The target was an N-acetyltransferase from Vibrionaceae.

Target sequence: MEIEYKVNHPITVNQYITLVNKSALSEHRPTDNEATVKGMLENSNLIVTAWVDDQLVGIARSMTDFHYCCYLSDLAVDESVQSMGIDKYLILVTAESMVDGCKIVLLSDQKEGGYYSKMGFKEQNRAWVLTDISELVLP

Starting minibinder sequence: SEEVRRELQAKADEVQAALRRGEDVSEADAKRLVRLTQKQLLRVSQPIAFRQLDAVTEKAFAIRQAESPEERRAALRKFIATVKELLQ

Structure prediction before any mutation:
């Protein structure tokens, strides 16, 4: 089986939704909201994709300045090919698309922490999320 | 490309020579060796990359996790062996 990796190759909303729904990420992304998915794809400036026979089987979707910080928002691999190291390769291609020393930041499910630690990610306890802007309090 | 391959060969030879002299390898040199190996993995054929990806990852982790200078040198020797295999 040959897997082709592409950088910033266009994908459709339907291709994204189909892939995510066949991956472990399915419960964590708004795939029933096509307008939001469209916005995610149009406003991410580094998307690395993996393909088998023109079928999308993996994605690493990032927003990055290429020099200092890269937020890796999606990392998804089709369940049928998960044991093949595609996720690691997607991360390596992501890193190669940026200058050396650009940090890759992600938010993981708690159960995934050991996986990322073994890959060399260092857990950070300094992240903050405002999940609802209406909760913003001004002094 | 061929530049990455040449740089990797040179860094691997440098690190190997230091190991043969019983010298410690700096953190910077070890990190550069690992980084060049990662770059080379993206430049070899997919069958080769798949065979070597897990080995490179596990052996790089072992370098970072070493608890003594002796253990670190042993991990680096194993990593160098993997690099030499990749460059064949």

All structures and outcomes described here were predicted computationally, and no binding was measured.

The first mutant combined Ala49→Tyr and Phe61→Ile in the binder's third helix, and was predicted to bind less tightly than the starting design, which remained the running best. Ala49 had grazed target Tyr89, while Phe61 had rested against target Lys118. The mutant could not be placed reliably on the target, so its contacts were unknown, although tyrosine may have been too large for the alanine's site.

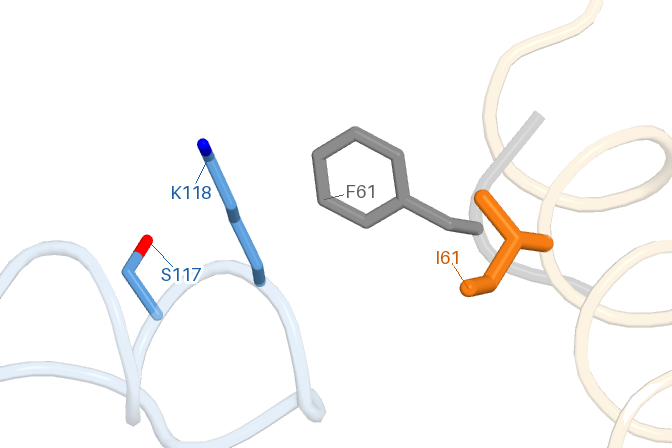
Binder Phe61→Ile near target Ser117 and Lys118, with the old side chain gray, the new one orange and target residues blue. Each close-up shows one of several predicted models, with close polar atoms joined by dashes; only those that persist from model to model count as bonds in the text.

Versus the running best, the Lys39→Tyr, Arg64→Gln mutant was predicted to be the weaker binder. Lys39, in the binder's second helix, had formed salt bridges with target Glu96 and Asp100, whereas Arg64, in the third, had only brushed target Lys118, Met119 and Gly120. No dependable complex emerged, perhaps because neutral tyrosine could not replace the lysine's charge.

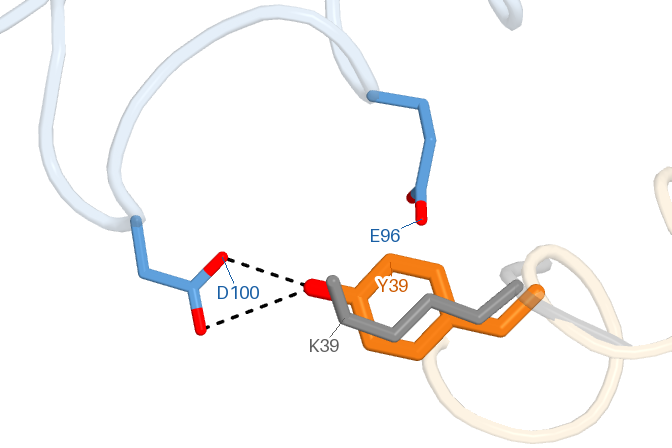
Binder Lys39→Tyr with target Glu96 and Asp100.

With Lys39→Leu and Leu53→Tyr, the modelled association seemed to deteriorate, and the binding mode became uncertain. Leucine at position 39 could not form salt bridges either. Tyrosine, meanwhile, may have been too bulky where binder Leu53 had fitted against target Gly85 and Lys88.

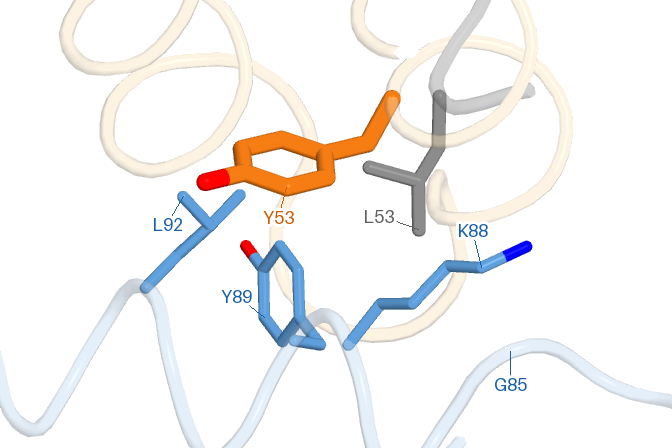
Binder Leu53→Tyr, overlaid on the earlier pose, with target Gly85, Lys88, Tyr89 and Leu92.

The binder with Lys39→Tyr and Arg64→Ile was expected to bind less avidly than the running best, and again lacked a reliable placement. Every mutant that removed Lys39 had thus fared worse, suggesting that the target's acidic pair needed this charge, although the mutation was never made alone.

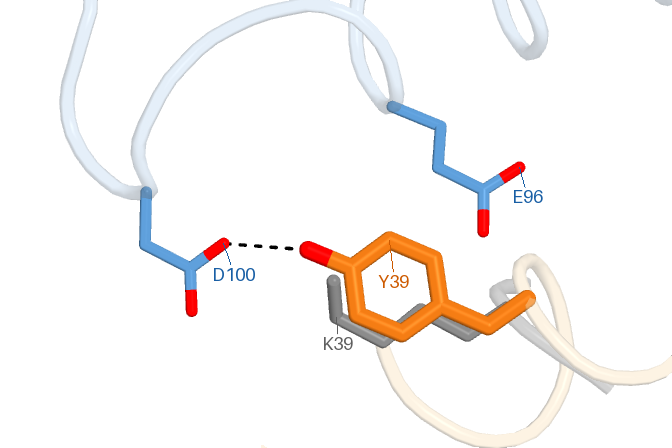
Binder Lys39→Tyr beside target Glu96 and Asp100.

Arg35→His with Gln46→Ile probably left the binder holding the target less tightly, as the prediction gave no trustworthy complex. Binder Arg35 had paired with target Glu96 and Asp100, a role ill suited to the shorter, mostly neutral histidine. Binder Gln46 had lain against target Ile3 and hydrogen-bonded to its backbone, a bond that an isoleucine side chain could not make.

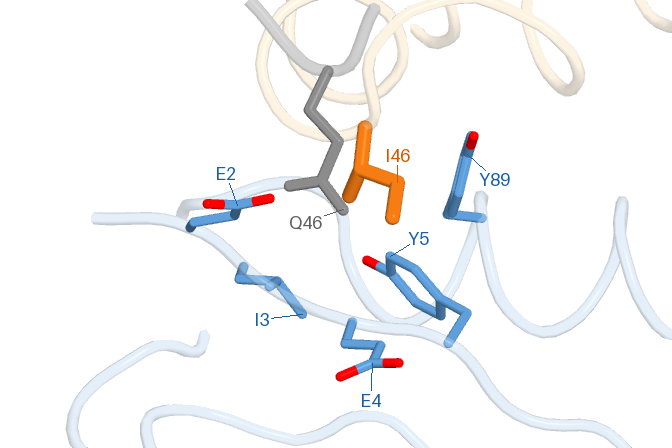
Binder Gln46→Ile, overlaid on the earlier pose, with target Ile3, Tyr5 and Tyr89.

Compared with the running best, the Leu42→Ser, Gln46→Ala mutant was the weaker predicted binder, with no well-defined position on the target. Binder Leu42 had nestled among target Tyr89, Leu92, Val93 and Glu96. Small, polar serine presumably left this largely hydrophobic patch uncovered, while alanine gave up the hydrogen bond to target Ile3.

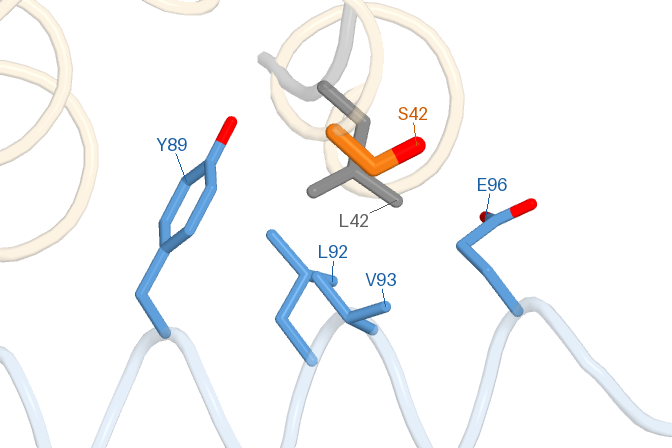
Binder Leu42→Ser with target Tyr89, Leu92, Val93 and Glu96.

With Arg43→Val and Phe50→Met, the computed association seemed to hold, and the running best was retained. Valine lost the arginine's salt bridge to target Glu96. Flexible methionine exchanged the phenylalanine's contact with target Ile3 for Tyr5, Gly85, Ile86 and Tyr89. Binder Gln46 also reached target Tyr5, and binder Arg64 hydrogen-bonded to the backbone of target Lys118, so gains may have offset the loss.

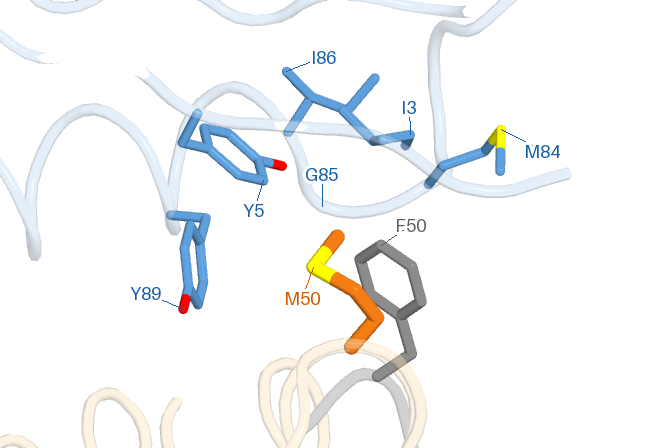
Binder Phe50→Met with target Ile3, Tyr5, Gly85, Ile86 and Tyr89.

The binder carrying Arg35→Ile and Gln46→Ile was expected to bind less avidly than the running best. Nonpolar side chains could preserve neither the salt bridges to target Glu96 and Asp100 nor the hydrogen bond to target Ile3. Either loss could explain why no convincing complex was found.

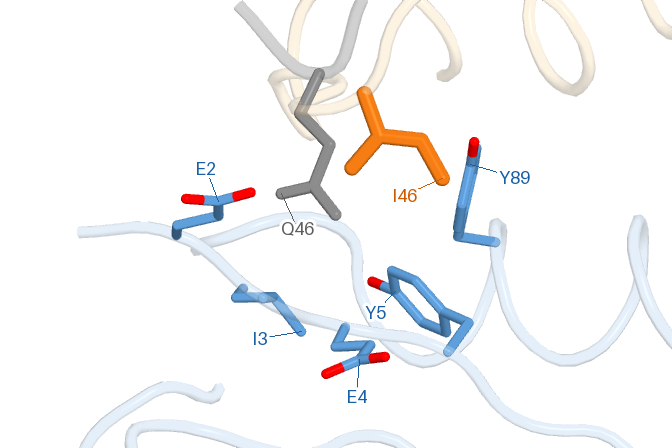
Binder Gln46→Ile, superposed on the earlier pose, near target Ile3, Tyr5 and Tyr89.

Phe50→Tyr with Phe61→Pro was predicted to loosen binding, and left the binder's orientation unresolved. Tyrosine added a hydroxyl to the ring that had touched target Ile3. Proline, which lacks a backbone amide hydrogen, may have distorted the binder's third helix opposite target Lys118.

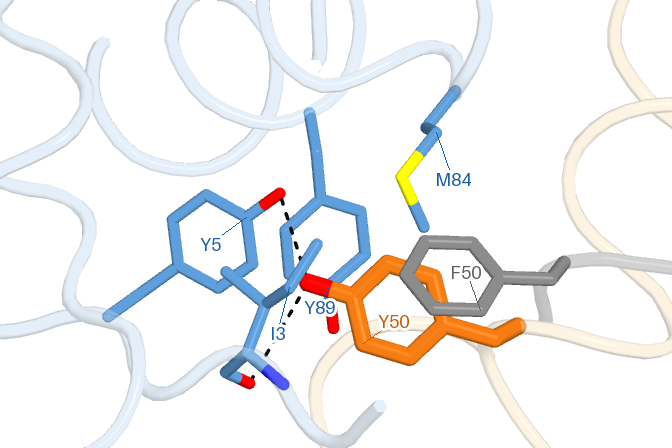
Binder Phe50→Tyr with target Ile3, Tyr5, Met84 and Tyr89.

Versus the running best, the Leu41→Ile, Thr57→Phe mutant was predicted to be the stronger binder, and both mutations were carried forward. Binder Thr57 had made no lasting contact, but phenylalanine reached target Lys88 and Leu92. In the second helix, Ile41 lightly touched target Tyr89 and Leu92, where leucine had grazed only Tyr89. The ring's added nonpolar contact was a plausible cause, though it was not isolated.

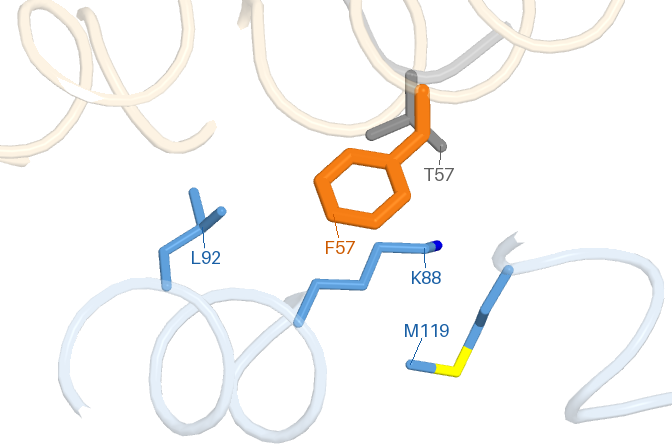
Binder Thr57→Phe with target Lys88, Leu92 and Met119.

With Ala49→Val and Phe61→His, the modelled association deteriorated sharply, and no reliable complex was obtained. The original residues had only skimmed the target, Ala49 at Tyr89 and Phe61 at Ser117 and Lys118, so lost contacts explained little. Branched valine may have crowded the alanine's site.

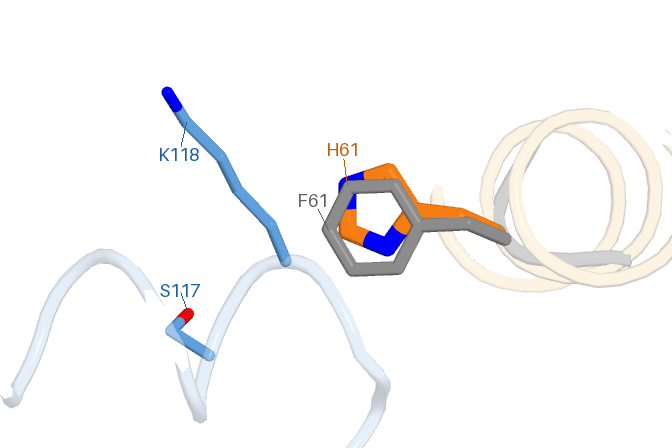
Binder Phe61→His, overlaid on the earlier pose, with target Ser117 and Lys118.

The binder with Gln46→Lys and Phe57→Asp was expected to bind far less avidly than the running best, and had no settled placement. Lysine replaced the amide that had bonded to the backbone of target Ile3. Aspartate might have paired with target Lys88, but it put a charge where the ring had covered hydrophobic target Leu92.

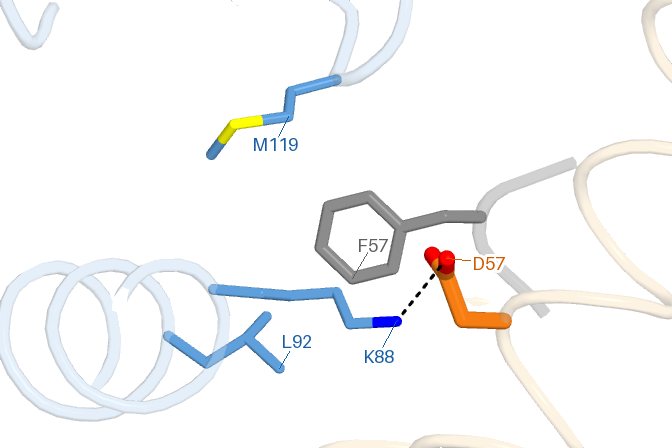
Binder Phe57→Asp with target Lys88, Leu92 and Met119.

Leu42→Phe with Arg43→His was predicted to leave binding much looser, with the complex poorly defined. A rigid ring may not have fitted the leucine's site among target Tyr89, Leu92, Val93 and Glu96. Histidine was unlikely to keep the salt bridge to Glu96, although an earlier mutant had tolerated that loss.

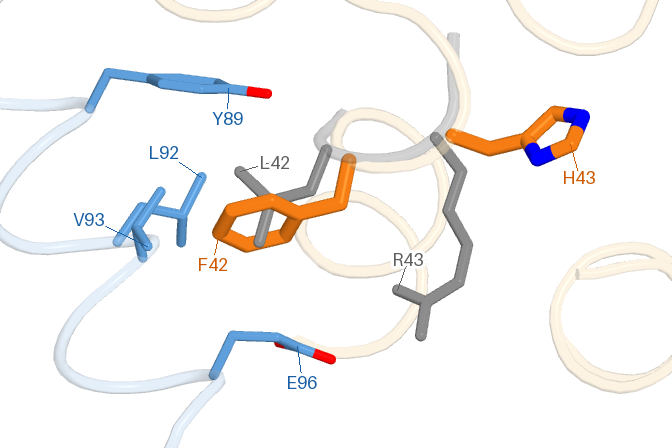
Binder Leu42→Phe and Arg43→His with target Tyr89, Leu92, Val93 and Glu96.

Against the running best, the Phe57→Asp, Ile63→Val mutant was by far the weaker predicted binder, and could not be positioned with certainty. Binder Ile63 had made no persistent contact and its replacement was conservative, so losing the ring against target Lys88 and Leu92 was the likelier cause.

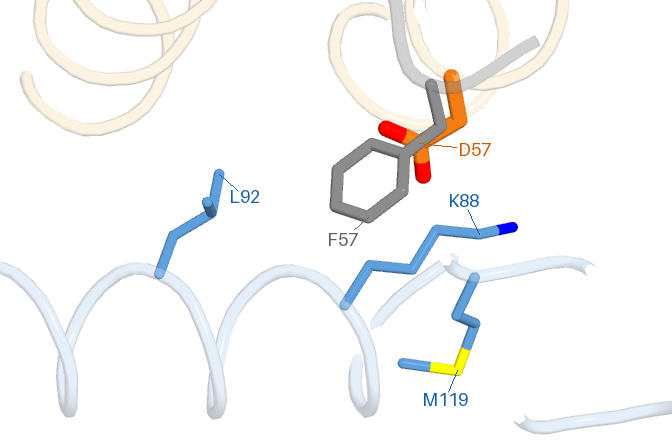
Binder Phe57→Asp, overlaid on the earlier pose, near target Lys88, Leu92 and Met119.

With Leu53→Ile and Phe61→Val, the computed association improved greatly, and this mutant became the running best. Position 53 kept its contacts with target Lys88 and Tyr89 but exchanged Gly85 for Leu92. Val61 only skirted target residues 117 to 120. Binder Ile41 now sat against target Tyr89, and binder Arg64 against target Lys122 despite their like charges. The two mutations may together have let the helices seat more snugly.

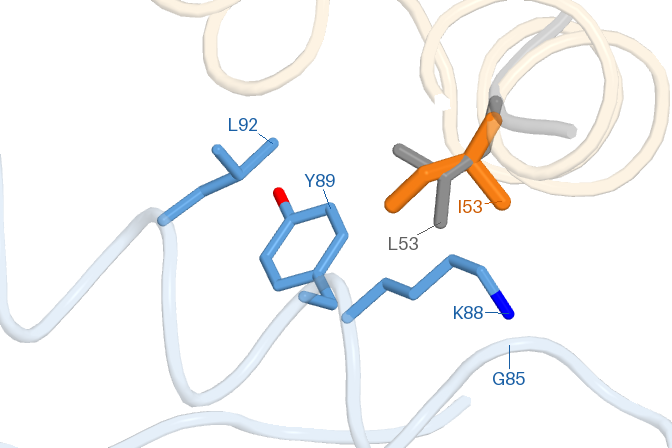
Binder Leu53→Ile with target Gly85, Lys88, Tyr89 and Leu92.

The binder with Asp29→Ala and Ala49→Tyr was expected to bind much less avidly than the running best, and yielded no credible complex. Binder Asp29 had had no regular partner on the target. Every enlargement of Ala49 had now accompanied a decline, suggesting little room beside target Tyr89.

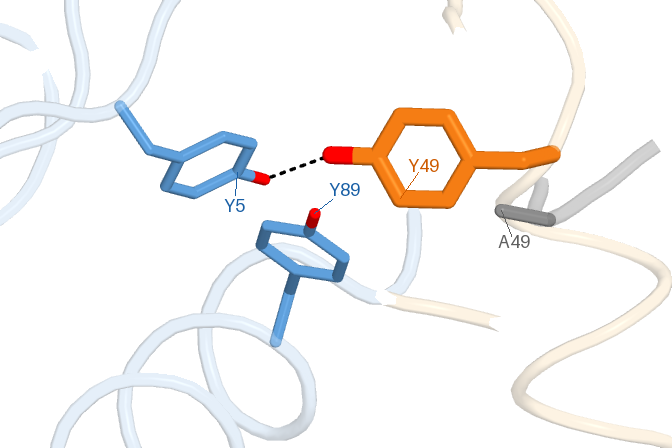
Binder Ala49→Tyr with target Tyr5 and Tyr89.

Leu42→Met with Arg64→Phe was predicted to leave the binder less tightly attached. Methionine preserved the leucine's contacts and added a backbone hydrogen bond with target Tyr89. Phenylalanine, however, lost the arginine's hydrogen bond to the backbone of target Gly120 and its contact with Lys122, while binder Lys39 lost its salt bridge to target Asp100. These losses apparently outweighed the gain.

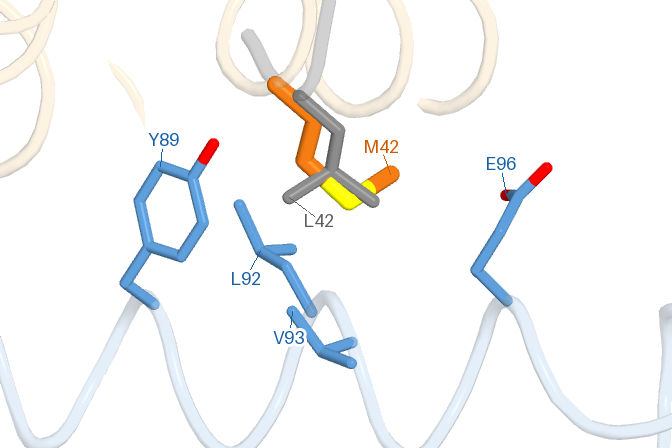
Binder Leu42→Met with target Tyr89, Leu92, Val93 and Glu96.

Versus the running best, the Arg43→Gln, Asp54→Phe mutant was predicted to be a far weaker binder. The salt bridges from Arg43 to target Glu96 and from Asp54 to target Lys88 both disappeared. Phe54 lay against target Ser83, Met84, Gly85 and Lys88, and binder Arg64 no longer had a like charge nearby, but neither change appeared to compensate.

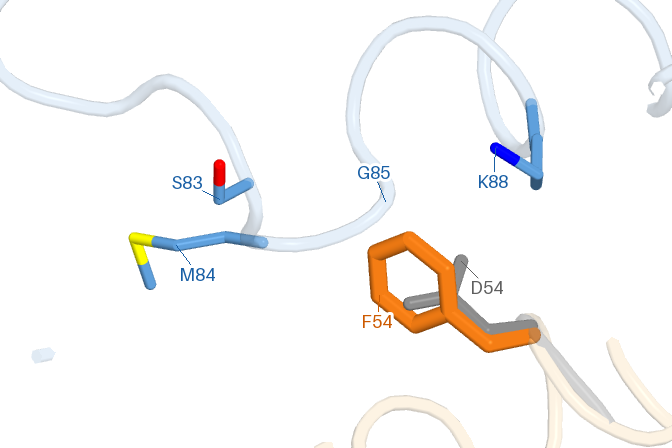
Binder Asp54→Phe with target Ser83, Met84, Gly85 and Lys88.

With Gln52→Phe and Arg64→Gln, the modelled association improved, and both mutations were kept. Neither residue at position 52 engaged the target consistently. Gln64 retained the hydrogen bond to the backbone of target Gly120 and the contact with Lys122, plausibly without the arginine's repulsion. Its earlier appearance in a weaker mutant may have reflected the accompanying loss of binder Lys39.

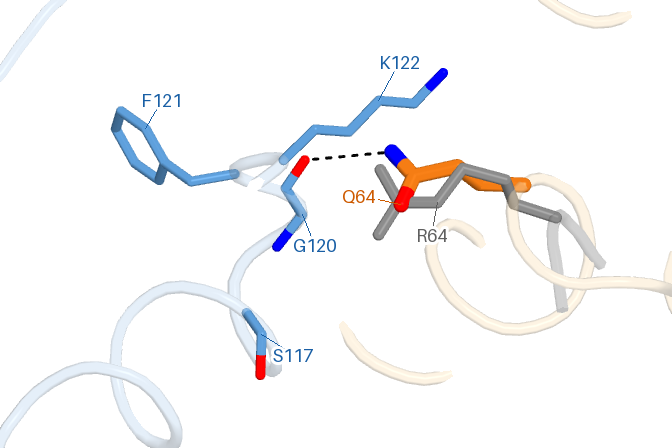
Binder Arg64→Gln with target Ser117, Gly120, Phe121 and Lys122.

This mutant was the best design overall, with a confidently modelled interface and far stronger predicted binding than the starting design. It carried Leu41→Ile, Gln52→Phe, Leu53→Ile, Thr57→Phe, Phe61→Val and Arg64→Gln.

Final sequence: SEEVRRELQAKADEVQAALRRGEDVSEADAKRLVRLTQKQILRVSQPIAFRFIDAVFEKAVAIQQAESPEERRAALRKFIATVKELLQ

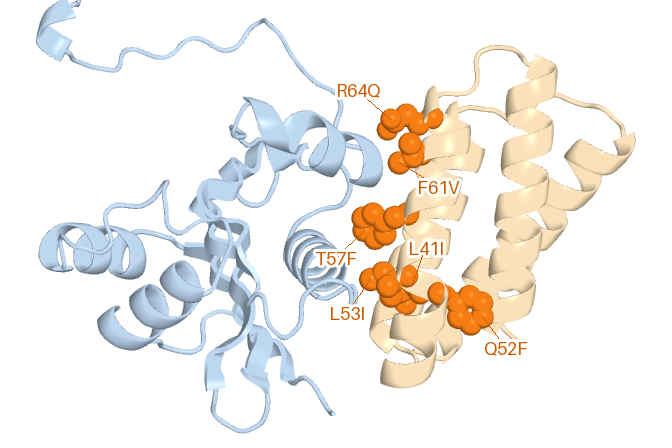
The final complex, with the target pale blue, the binder pale orange and the mutated side chains as orange spheres.

Because mutations always came in pairs, individual preferences remained inferences. The predictions favored a hydrophobic center, with binder Ile41, Leu42, Ile53 and Phe57 covering target Tyr89, Leu92 and their neighbors, and Phe50 against target Met84. Around it they favored complementary charges: binder Arg32, Arg35, Lys39 and, less strictly, Arg43 facing target Glu96 and Asp100, and binder Asp54 facing target Lys88. At the edges, they favored glutamines at binder positions 46 and 64, bonding to the backbone of target Ile3 and Gly120, and a compact valine at 61. They disfavored removing the charge at binder position 35, 39 or 54, enlarging Ala49, placing serine or phenylalanine at 42, and introducing tyrosine at 53, aspartate at 57 or proline within the third helix.